Editing a nanobody against an IrrE N-terminal-like domain protein

The target is an IrrE N-terminal-like domain-containing protein from Bacillaceae.

Target sequence: MYFWEKIKVWRKEVGDFMNLHDFVHGVDPTIKLVIEDEFPGTRCVGGKYVPSTHSIFLYEKDIKIQCRHLFGSNECLESYQWIILAHELGHALDEDLLSLSAKFDQTEDIGLLYQIECNAWEIGKKLIPFINSELFSSIKDQSLAHYHKEMEKIS

Starting nanobody, numbered sequentially along the chain: QVQLVESGGGLVQPGGSLRLSCAASGFTFSDYIMAWFRQAPGKEREGVSWLRVDSGTTTYVDSVKDRFTISRHNANNTVYLQMNMLKPEDTAIYYCAADQSFYISKLAEDYEYWGQGTQVTVSS

All structures and binding effects here are computed, not measured, and may be mistaken.

Step 1. Problem: Would Y103W with Y113L help or hurt the interaction with the target? Solution: Hurt, and badly, according to the prediction. In the binder's CDR3 loop, W103 lies against target F104 and L113 just as tyrosine does, while binder position 113 has no steady contact before or after. The larger ring may fit this hydrophobic patch poorly, but the pair does not isolate it. Neither edit is kept.

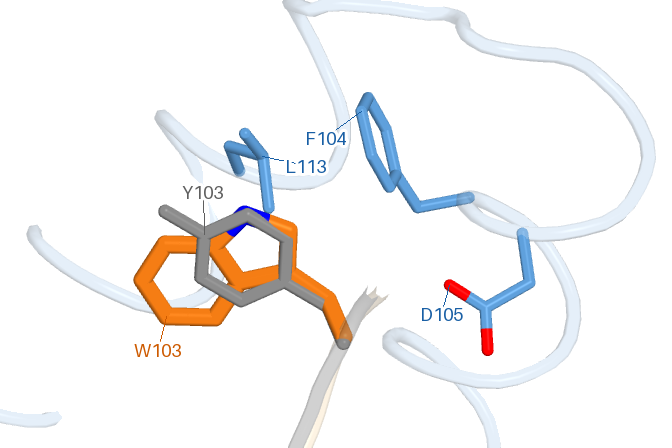
Y103W beside target F104, D105 and L113, with the old side chain gray, the new one orange and target residues blue. The close-ups each come from a single predicted structure, whose polar contacts are dashed; only those that persist from model to model count as bonds in the text.

Step 2. Problem: Would I104V with E109F hurt how this binder sticks to the target? Solution: Yes, it is predicted to hurt a great deal. Both CDR3 positions keep their partners: V104 retains the packing and backbone hydrogen bond with target D105, and F109 still rests on target R43. Binder T59 loses its hydrogen bond to target E108, which may contribute but hardly explains so large a drop. The parent sequence stays.

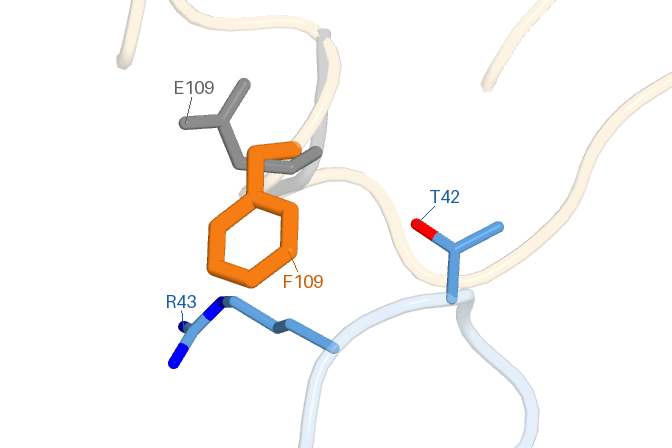
E109F with target T42 and R43.

Step 3. Problem: Is Y103L with E109T a gain-of-affinity pair? Solution: No, predicted affinity falls sharply. Binder L103 still meets target F104 and L113, and binder T109 still touches target R43. One edit removes an aromatic ring and the other a negative charge, but the unchanged partners leave the result unexplained. Both are dropped.

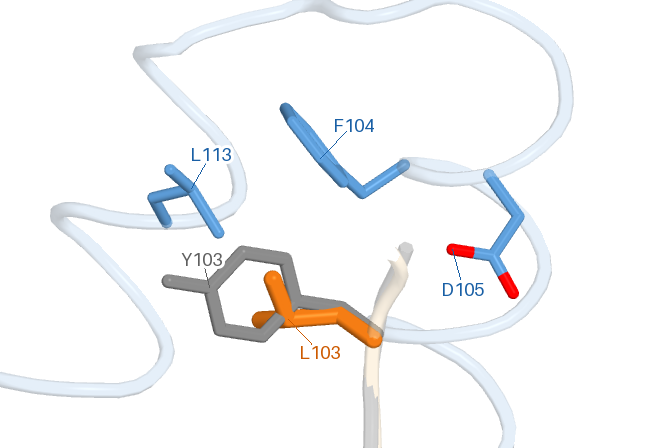
Y103L near target F104, D105 and L113.

Step 4. Problem: What happens to binding when the binder carries D31G and E112L? Solution: Predicted binding stays about level. In CDR1, G31 gives up aspartate's hydrogen bond to target S52 and only grazes that residue. In CDR3, L112 keeps contact with target P40 but loses target F39 and the salt bridge to target K48. These polar bonds appear dispensable, unless the two edits offset each other. The parent sequence is retained.

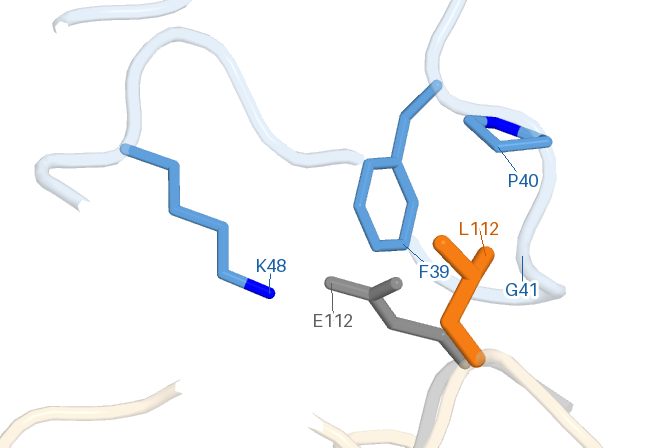
E112L with target F39, P40, G41 and K48.

Step 5. Problem: Which label suits F102Y with E112R: beneficial, detrimental or neutral? Solution: Roughly neutral, as modelled. The ring at CDR3 position 102 remains among target P51, H91, L97 and I116. It stops packing against target S101 but gains hydrogen bonds to target H91 and E117. Reversing the charge at binder 112 trades the salt bridge with target K48 for one with target E36, and loses target F39. The new bonds bring no net gain, and neither edit is kept.

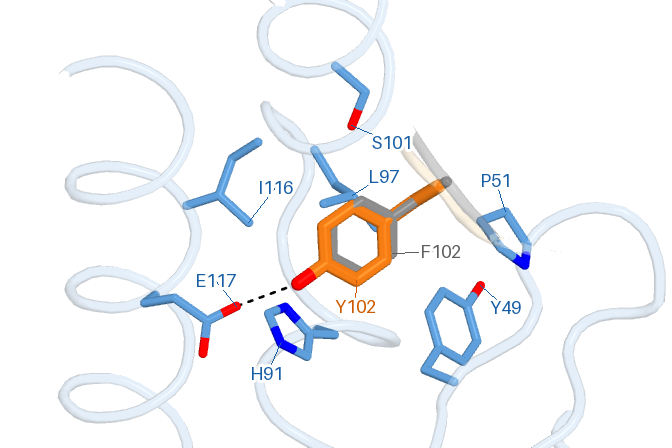
F102Y among target P51, H91, L97, I116 and E117.

Step 6. Problem: Is binding better after F102Y with Y113L, or not? Solution: Not better; it is predicted to be about unchanged. Binder Y102 occupies phenylalanine's pocket and adds a hydrogen bond to target E117, perhaps just repaying the cost of taking its hydroxyl out of water. Binder L113, like the tyrosine it replaces, makes no lasting contact. Its apparent harmlessness here points to Y103W as the likelier cause in step 1. The parent sequence stays.

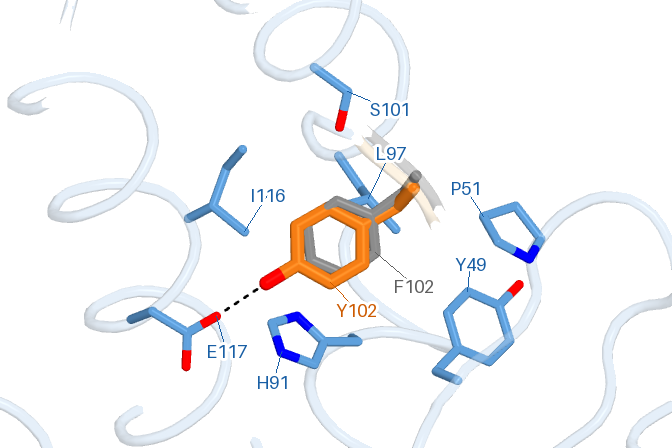
F102Y with target Y49, H91, L97, S101 and E117.

Step 7. Problem: Would D31S with I104S help or hurt the interaction? Solution: Hurt, the prediction says. Binder S31 loses the hydrogen bond to target S52 and merely brushes it and target T53. Binder S104 keeps its backbone bond to target D105 but no longer packs there, and binder T59 again releases target E108. Since step 4 tolerates losing D31, the missing isoleucine bulk is the stronger suspect. Both edits are discarded.

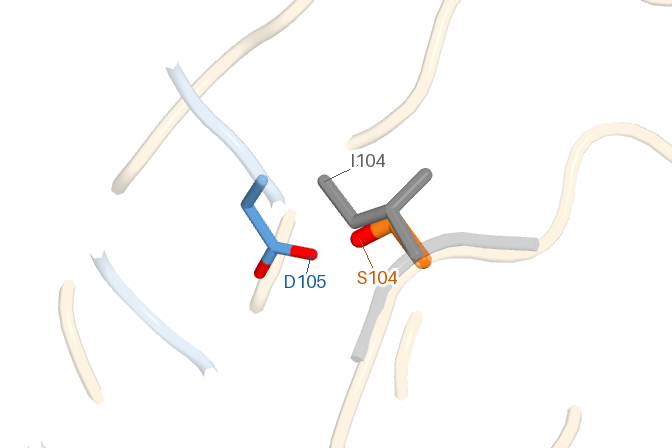
I104S beside target D105.

Step 8. Problem: Would D54S with Q100N hurt how the binder sticks? Solution: No, it is actually expected to help. Position 54, in CDR2, has no stable contact in either form. In CDR3, N100 preserves glutamine's backbone bond to target K48 and its packing against target V50, and adds a hydrogen bond to target S52. The shorter side chain plausibly places its amide better, though D54S may contribute too. Both edits enter the parent sequence.

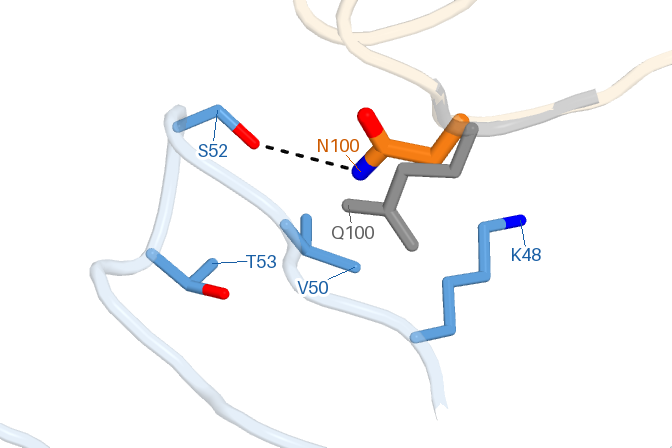
Q100N with target K48, V50, S52 and T53.

Step 9. Problem: Do N100K and D110S together bring a gain of affinity? Solution: No, they greatly reduce computed affinity. Binder K100 reaches target F57 but forfeits the hydrogen bond to target S52, and puts a positive charge near target K48. Binder S110, in CDR3, loses aspartate's salt bridge to target R43, and the backbone bond from binder E109 to that arginine also disappears. Either charge change could be responsible. Neither edit is kept.

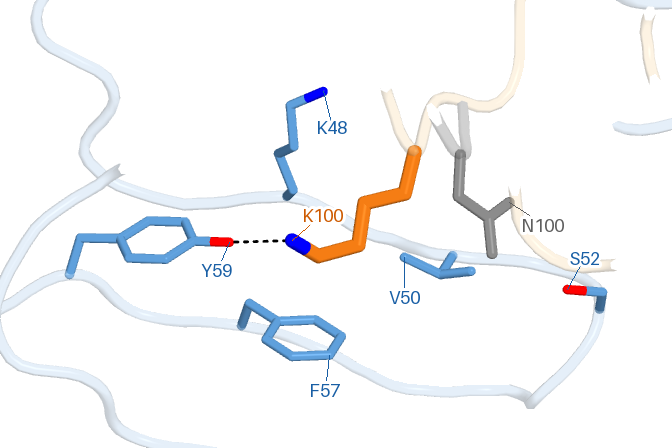
N100K near target K48, V50, S52 and F57.

Step 10. Problem: What happens to binding when the binder carries E109G and E112M? Solution: Modelled binding improves. Binder G109 gives up packing against target R43, but its backbone now bonds to the backbones of both target T42 and R43, possibly thanks to glycine's flexibility. Binder M112 loses the salt bridge to target K48 while staying against target F39 and P40, nonpolar partners that should suit methionine. Binder N100 exchanges its backbone bond to K48 for a side-chain one and lets go of target S52. The edits share the credit, and both join the parent sequence.

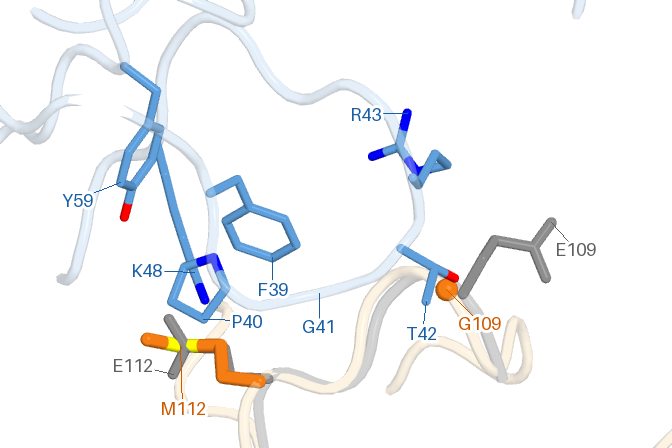
E112M and E109G with target F39, P40, T42, R43 and K48.

Step 11. Problem: Is T57N with K106V beneficial, detrimental or neutral? Solution: Detrimental, by prediction. In CDR2, N57 still touches target D105 but no longer target Q106. In CDR3, V106 cannot replace lysine's salt bridge to target E108, and binder T59 loses its hydrogen bond there too. Depriving that acid of both partners is a plausible cause. The parent sequence stays.

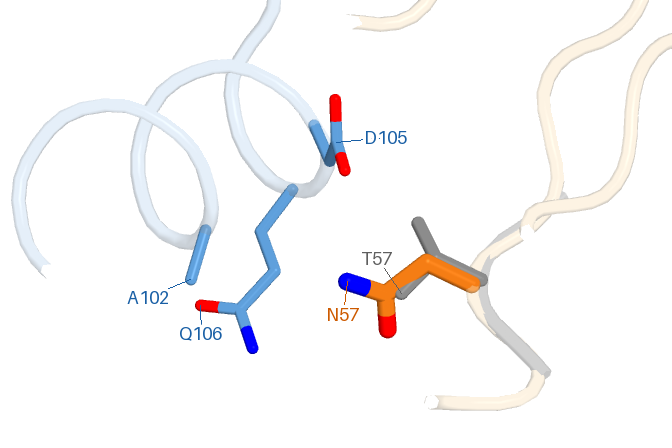
T57N beside target A102, D105 and Q106.

Step 12. Problem: Is binding better after I104N with D110W, or not? Solution: It is not; it is predicted to be far worse. Binder N104 loses isoleucine's packing and backbone bond with target D105, and binder T57 leaves target Q106. Binder W110 lies against target R43 and V45 but cannot form the salt bridge. Two anchoring points change together, so neither edit alone can be blamed. Both are dropped.

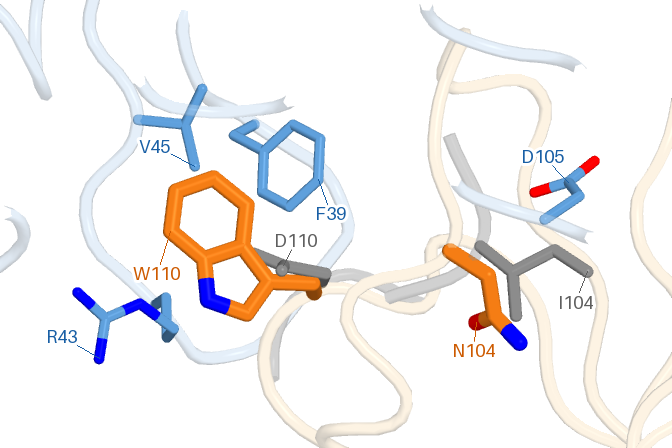
D110W and I104N with target F39, R43, V45 and D105.

Step 13. Problem: Would N100D with I104L help or hurt the interaction? Solution: It is expected to hurt. Binder D100 hydrogen-bonds to target S52 instead of K48, so the S52 bond seen in step 8 does not guarantee a gain. Binder L104 keeps its contacts with target D105. Elsewhere, binder M112 gains target K48, but binder T57, F102 and G109 lose target Q106, P51 and T42, respectively. These modest edits may shift how the loops sit, and neither is kept.

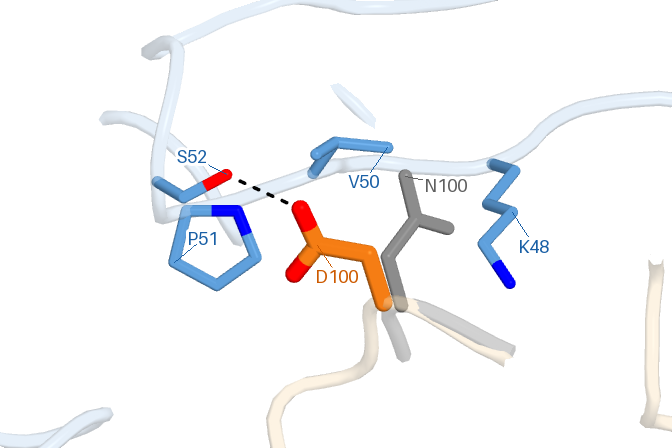
N100D near target K48, V50, P51 and S52.

Step 14. Problem: Would G109N with D110N hurt how the binder sticks? Solution: Yes, it is predicted to hurt. Binder N109 leans on target R43 but loses glycine's backbone bonds to target T42 and R43. Binder N110 offers that arginine only a hydrogen bond in place of packing and a salt bridge, and binder T57 loses target Q106. A looser hold on this target loop is the likely explanation. The parent sequence stays.

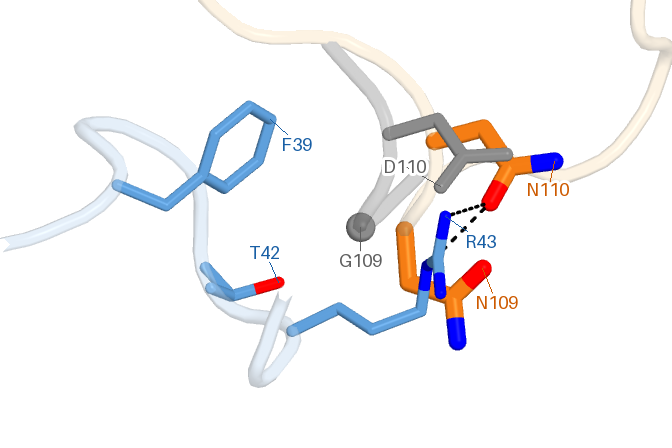
G109N and D110N with target F39, T42 and R43.

Step 15. Problem: Is F102T with I104Y a gain-of-affinity pair? Solution: No, modelled affinity drops steeply. Binder T102 bonds to the backbone of target Y49 and still touches target L97, but loses target P51, H91 and I116, probably leaving the pocket underfilled. Binder Y104 abandons target D105 for target F104 and E108. Among other rearrangements, binder Y103 moves from target F104 to I116, and binder T59 loses target E108. Either edit could be costly, and both are discarded.

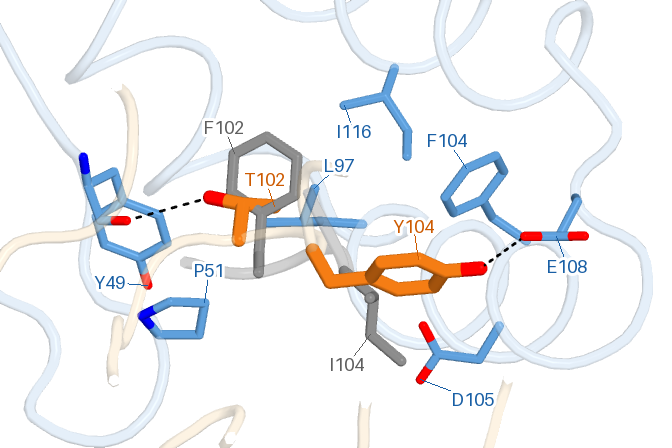
F102T and I104Y among target Y49, L97, F104, D105 and E108.

Step 16. Problem: What happens to binding when the binder carries Y103I and D110M? Solution: It is predicted to stay roughly level. Binder I103 keeps tyrosine's contacts with target F104 and L113, so a ring seems unnecessary there. Binder M110 loses the salt bridge but stays against target R43 and adds target V45, and that nonpolar contact may compensate. Neither edit is carried forward.

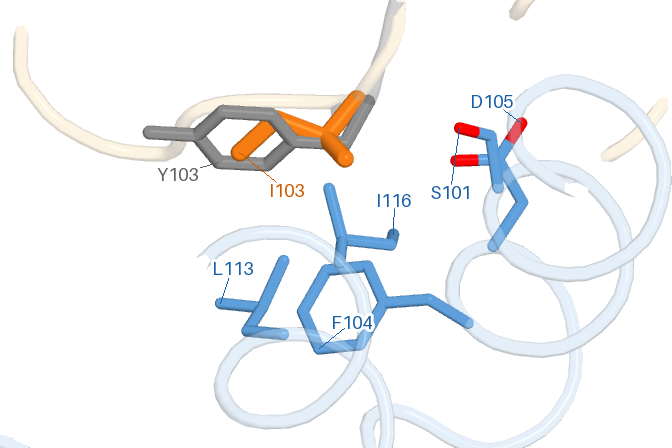
Y103I beside target F104, L113 and I116.

The best design carries D54S, Q100N, E109G and E112M. It is predicted to bind far better than the starting nanobody, and its interface is modelled with confidence.

Final sequence: QVQLVESGGGLVQPGGSLRLSCAASGFTFSDYIMAWFRQAPGKEREGVSWLRVSSGTTTYVDSVKDRFTISRHNANNTVYLQMNMLKPEDTAIYYCAADNSFYISKLAGDYMYWGQGTQVTVSS

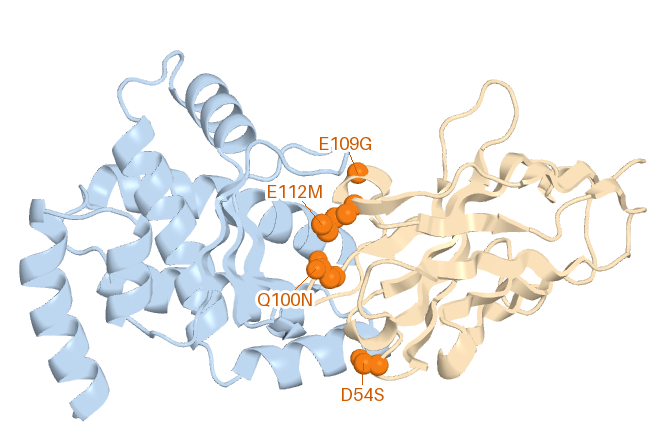
The whole final complex, with the target pale blue, the binder pale orange and side chains that differ from the start as orange spheres.

The predictions favor an interface carried mainly by CDR3, although paired edits make each single-position preference an inference. At binder 102 they favor an aromatic ring, phenylalanine or tyrosine, in the pocket of target P51, H91, L97 and I116. At binder 103, tyrosine or isoleucine suits target F104 and L113, whereas designs with tryptophan or leucine fare badly. Binder I104 is best left against target D105, since every pair that replaces it does worse.

Along the rest of the loop, they favor asparagine at 100 near target K48 and V50, glycine at 109 for backbone bonds to target T42 and R43, and methionine at 112 against target F39 and P40. Aspartate at binder 110 complements target R43 and methionine appears tolerated, while designs with serine, asparagine or tryptophan there lose ground.

The favored design also matches the target's charges, with binder R52 on target D105, binder D99 on target K48, and binder K106 and T59 on target E108, though R52, D99 and T59 are never varied. The predictions argue against shrinking the residue at binder 102, placing a charge at binder 100, or leaving target E108 without its partners.